Scientist: Here is the starting design, a 90-residue minibinder against a Fur family transcriptional regulator from Megasphaera cerevisiae.

Target sequence: MVLMDTICRIFEANHWHLTKRKRQVLQVLIDHQTECLTVCDIYRYAEKVYPGIGISTVYRNICLYYSLHILRKFSIYNKQNYYELIDPAHTDSHPYYICSQCGRMKGILDREVVEAFCNCKQKMMTDYAFHIESAKLVYYGICEACNTQEKNG

Starting binder sequence: PSLKYRKLMVDIKLIIKMYQEGEFEAPRINIRETPAMKEARGELFALIAAGDYAGFVRVLEAVGEANRNMKDKNVTEDDKEAVEDAEHAQ

How does it sit on the target?

Colleague: All the structures and binding outcomes here are computer predictions, not measurements. On the binder's first helix, L14, K17 and M18 gather around target Y59, and E21 forms a salt bridge with target K73. In the following loop, E23 hydrogen-bonds to target N81 and Y83. Along the fifth helix, D78 pairs with target R21, E81 with target K22, and D85 with target K22 and R60, while H88 rests against target W16.

Scientist: Taking this design as the baseline, how does a mutant with D78Y and D85L fare?

Colleague: It is predicted to fare worse. Binder D78 and D85 offer negative charges to target R21, K22 and R60, and neither tyrosine nor leucine can replace those salt bridges. The mutant has no reliable placement on the target. Lost charge pairing is a likely cause, though I can't divide the blame between the substitutions.

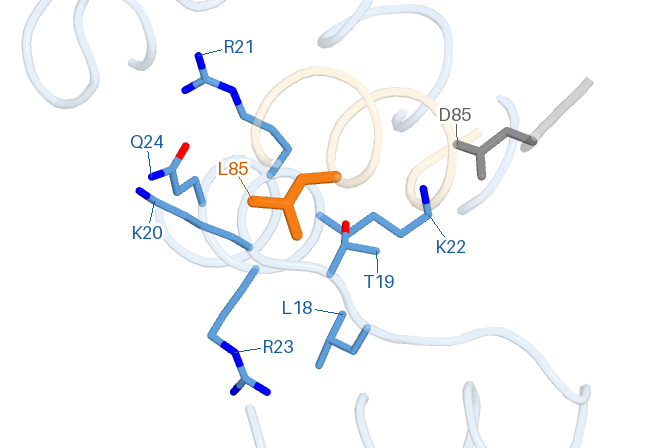
D85L is overlaid on the earlier design's pose near target T19, R21 and K22, with the old side chain gray, the new one orange and target residues blue. These views use one predicted model apiece and draw its polar contacts as dashes; some don't hold up in repeat predictions, and the text doesn't count them.

Scientist: Should I29K with H88Q count as a gain of binding?

Colleague: Yes, it gains predicted binding and becomes the baseline. Binder Q88 does what the histidine does, hydrogen-bonding to the backbone of target H15 and lying against target W16. Position 29, in the second helix, has no lasting target contact as either isoleucine or lysine, and binder L14 loses touch with target S56. These contacts don't explain the gain, and neither substitution can take sole credit.

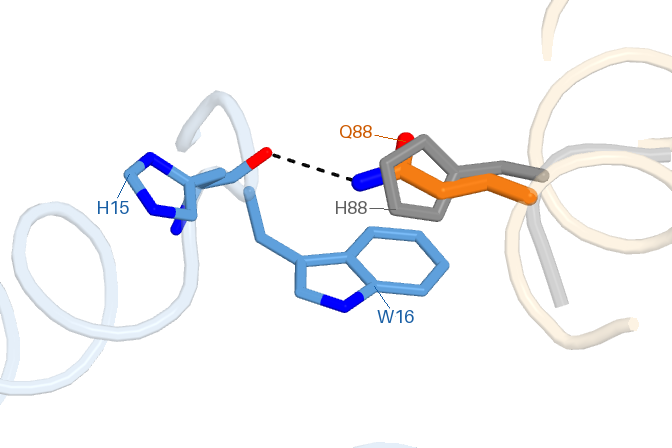
H88Q is shown beside target H15 and W16.

Scientist: Would D85A with Q88K bind better or worse than that baseline?

Colleague: Worse, by prediction, and its position on the target becomes uncertain. Alanine cannot make binder D85's salt bridges to target K22 and R60. Lysine at 88 replaces the glutamine beside target H15 and W16, adding positive charge near an already basic patch. Either could hurt.

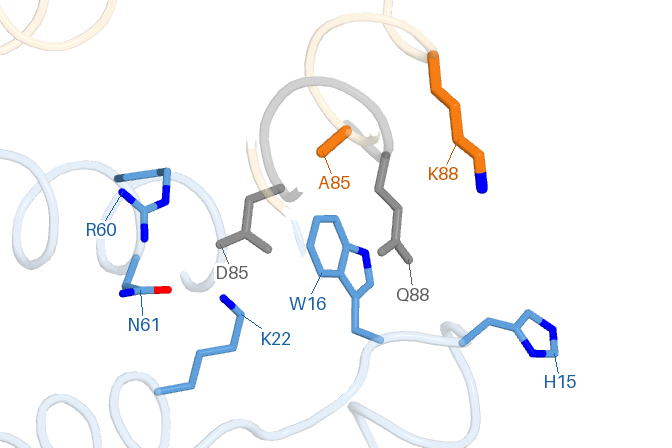
D85A and Q88K are overlaid on the earlier design's pose, with target H15, W16, K22 and R60.

Scientist: How does the mutant with A82Y and D85G compare?

Colleague: It is expected to fare worse. Binder A82 fits against target R60, where a tyrosine may be too bulky. Glycine at 85 removes the neighboring salt bridges and tends to loosen a helix. No dependable pose emerges. Each mutant lacking D85 so far carries a second substitution, so the case for that aspartate is only suggestive.

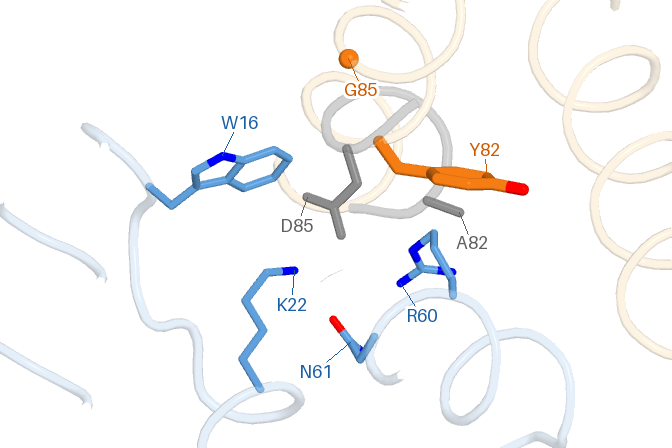
D85G and A82Y are overlaid on the earlier design's pose, with target W16, K22 and R60.

Scientist: Does E21L gain binding?

Colleague: No, it loses predicted binding. In the baseline, binder E21 forms a salt bridge with target K73, a hydrogen bond with target Y59 and a backbone hydrogen bond with target N81. Leucine's side chain can make neither of the first two, and the mutant finds no convincing pose. Since this is a single substitution, I infer that the glutamate's polar tip helps anchor the first helix.

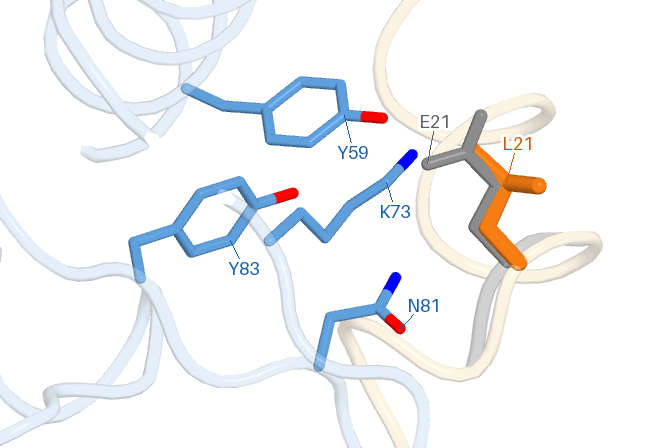
E21L is shown with target Y59, K73, N81 and Y83.

Scientist: Would D11N with E23L bind better or worse?

Colleague: Much worse in the prediction, with no trustworthy binding position. Binder D11, in the first helix, hydrogen-bonds to target S56, which asparagine could in principle still do. Binder E23 nestles among target V39, Y59, N81 and Y83 and hydrogen-bonds to the last two. Leucine cannot form those bonds, so E23L seems the likelier cause, although the pair doesn't separate them.

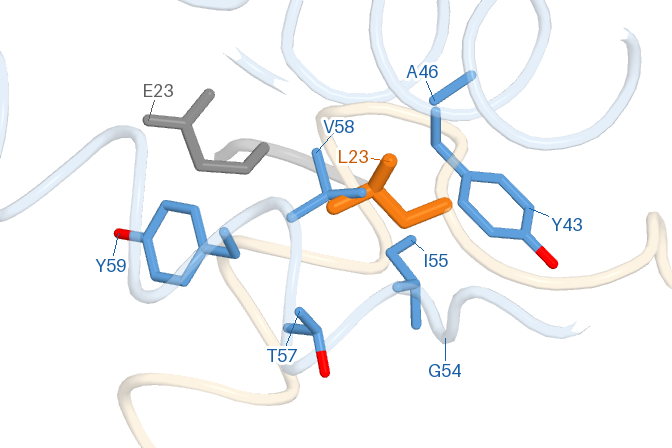
E23L is overlaid on the earlier design's pose, with target residues including Y43, I55 and Y59.

Scientist: How does E81R fare against the baseline?

Colleague: Its predicted binding is far worse. Binder E81 sits against target T19, hydrogen-bonds to it and pairs with target K22. Arginine reverses the charge facing that lysine, and the binder can no longer be placed with confidence. Attraction probably gives way to repulsion.

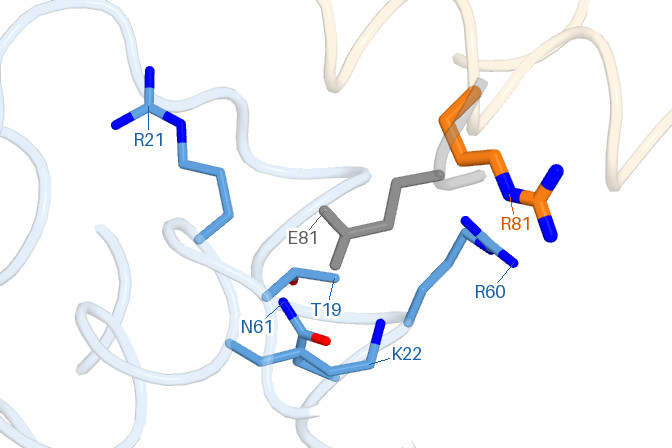
E81R is shown with target T19, R21, K22 and R60.

Scientist: Is K71P a gain-of-binding substitution?

Colleague: Yes, the predicted gain is large, and this mutant is the new baseline. Position 71 lies in a binder loop, where neither lysine nor proline keeps contact with the target. Binder A82 and D85 even lose their packing against target R60, so the contacts don't account for the result. Proline restricts the backbone and may steady the loop ahead of the fifth helix, but that is conjecture.

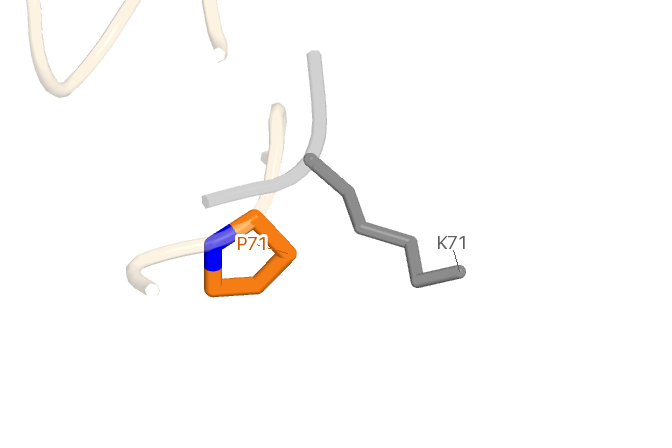
K71P is shown with no target residue near enough to be drawn.

Scientist: Would F24Y with E39N bind better or worse?

Colleague: Better, as modelled, so both substitutions carry forward. In the loop after the first helix, binder F24 only grazes target Q80, whereas tyrosine settles against it, perhaps because a hydroxyl suits that polar neighbor. Position 39, in the third helix, holds no contact before or after.

The pose also shifts. Binder K29 now lies against target Y43 and I55, and binder N30 against I55. Binder M18 leaves I55, and binder E25 moves away from target C40 and the like-charged D41. The added packing and eased repulsion could both help, but I can't assign them to one substitution.

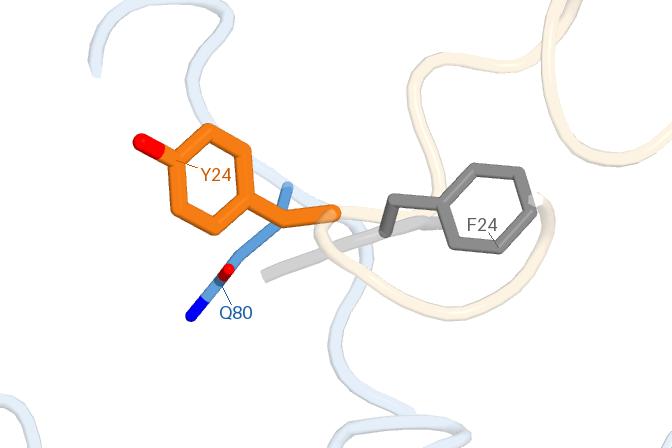
F24Y is shown beside target Q80.

Scientist: How does a mutant with E33Q and N69G fare?

Colleague: It is predicted to fare about equally, so the baseline stays. Binder E33, in the second helix, hydrogen-bonds to target Y43 and the backbone of target I55, and glutamine keeps both bonds. That suggests the site needs a hydrogen-bonding group more than a charge. Loop position 69 makes no regular contact with either side chain.

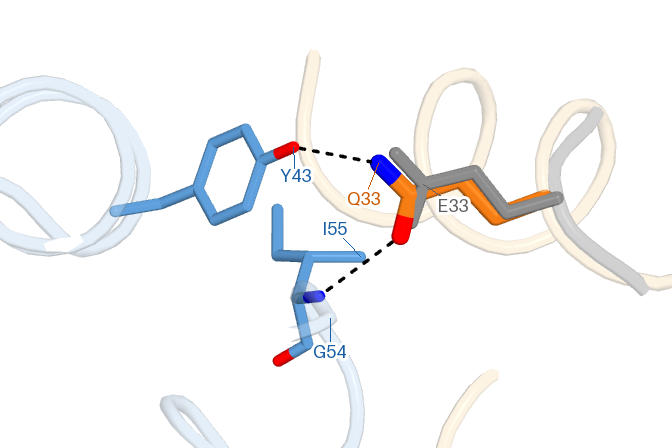
E33Q is shown with target Y43, G54 and I55.

Scientist: Should L14I with R41E count as a gain?

Colleague: No, predicted binding is neutral, and neither is kept. Isoleucine rests on target Y59 and R60 as binder L14 does, while position 41, in the third helix, has no sustained contact with either charge. Binder E21 loses its backbone bond to target N81, and binder E23 its packing on target V39 and Y59, without an evident cost.

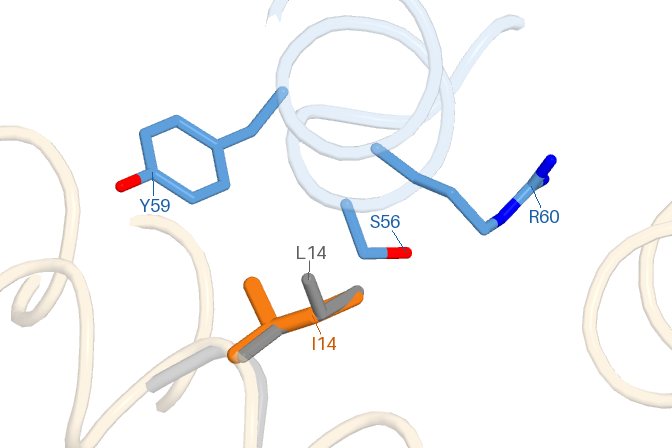
L14I is shown with target S56, Y59 and R60.

Scientist: Would K29H with A89Y bind better or worse?

Colleague: Neither; the prediction is about the same, and the baseline stands. Histidine at binder position 29 keeps the lysine's contact with target I55 but drops target Y43. At the end of the fifth helix, binder A89 just brushes target W16, whereas tyrosine spreads across target W16, L64 and S67. A gain and a loss might cancel, or both might matter little.

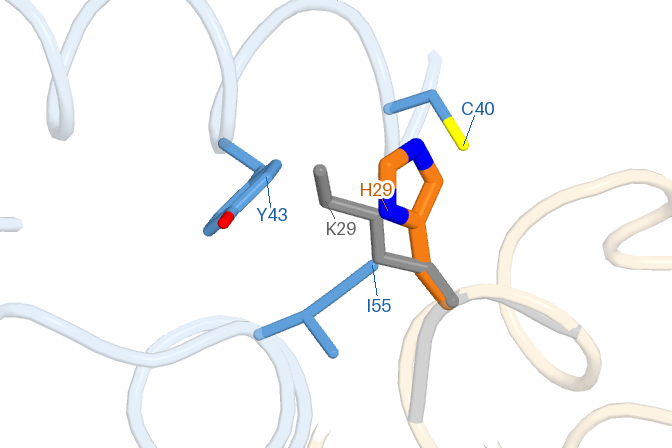
K29H is shown with target C40, Y43 and I55.

Scientist: How does D85P compare with the baseline?

Colleague: It is computed to fare far worse. Binder D85 touches target W16 and bridges target K22 and R60, while proline holds no contact. The binder shifts: its D11, M18 and E21 pick up contacts with target S56, I55 and Y59, respectively, but K17 leaves target C63 and E21 loses target K73 and N81. Lost charge fits every substitution at 85, although proline may also distort the helix.

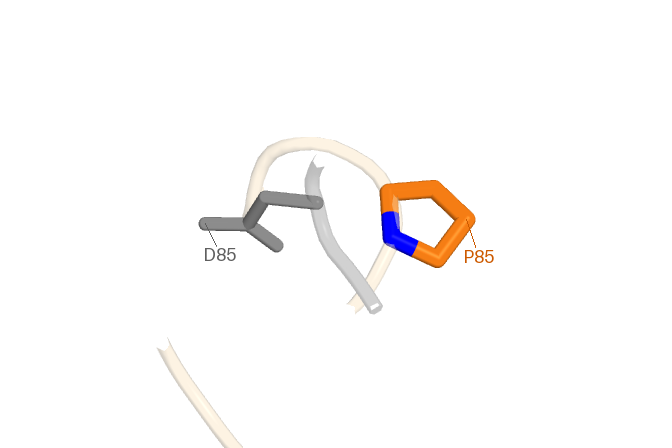
D85P is shown with the old binder overlaid on the new pose and no target residue near enough to be drawn.

Scientist: Does E81R with Q88S gain binding?

Colleague: No, the predicted loss is large. Binder R81 lies against target H17 in place of the glutamate's bonds to target T19 and K22. The short serine at 88 loses the glutamine's hold on target H15 and W16. In the shifted pose, binder D11 pairs with target R60, but binder K7 comes close to that same positive charge, and binder K17 and E21 lose target C63, K73 and N81. E81R is very damaging alone on an earlier baseline, so it may be enough to explain this.

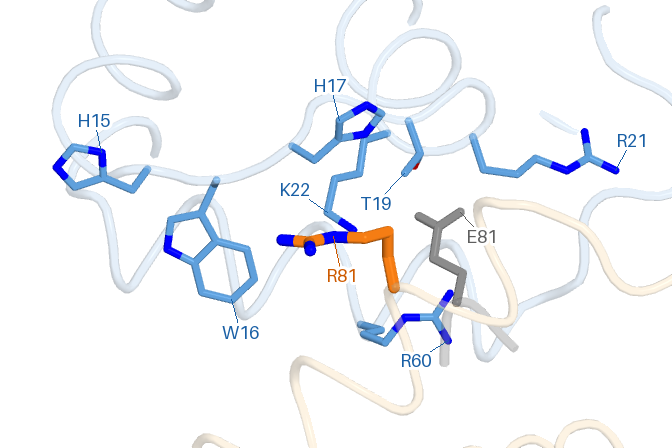
E81R is shown with target H17, T19, R21 and K22.

Scientist: Would L14I alone bind better or worse?

Colleague: About the same in the prediction, so leucine stays. Both side chains lie against target Y59 and R60, suggesting that this spot accepts either branched hydrophobic shape.

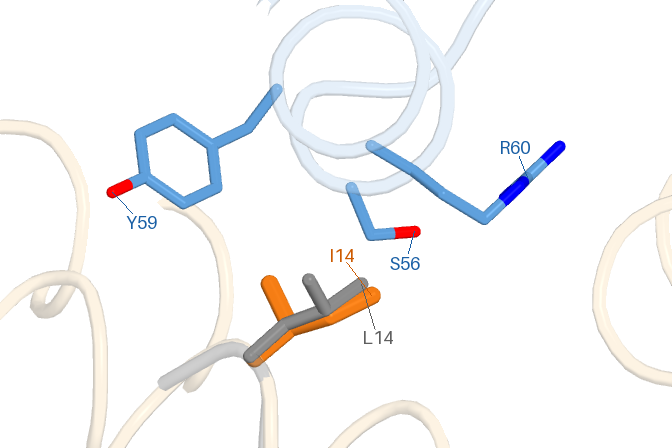
L14I is shown beside target S56, Y59 and R60.

Scientist: Which design comes out best overall?

Colleague: The one carrying F24Y, I29K, E39N, K71P and H88Q. It is predicted to bind far better than the start, with a confidently modelled interface.

Final binder sequence: PSLKYRKLMVDIKLIIKMYQEGEYEAPRKNIRETPAMKNARGELFALIAAGDYAGFVRVLEAVGEANRNMPDKNVTEDDKEAVEDAEQAQ

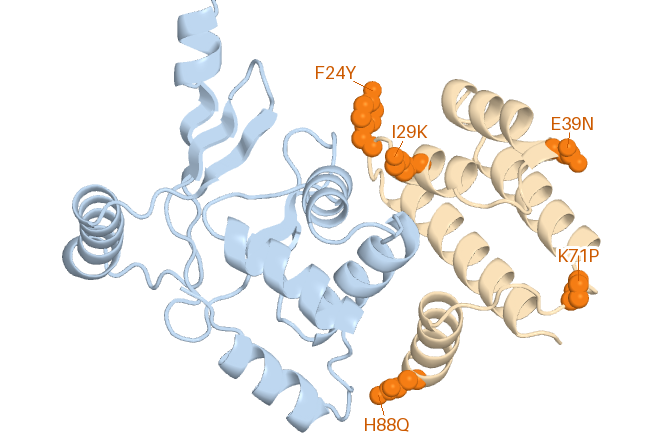
The final complex is shown with the target pale blue, the binder pale orange and side chains that differ from the start as orange spheres.

Scientist: What does this target want from a binder?

Colleague: The predictions favor an acidic fifth helix facing target R21, K22 and R60. The evidence is clearest for binder E81 and D85, with D78 changed only in a pair. They also favor glutamate at binder position 21 for target K73, and probably at 23 for target N81 and Y83.

Around those anchors, leucine or isoleucine at binder position 14 suits target Y59, and glutamate or glutamine at 33 suits target Y43 and I55. Binder Y24 against target Q80, K29 against target Y43 and I55, and Q88 against target H15 and W16 belong to improved mutants, though none is credited alone. Proline is strongly favored at loop position 71, away from the interface.

The predictions argue against a positive charge at binder position 81, proline at 85, and hydrophobic replacements for the acidic anchors.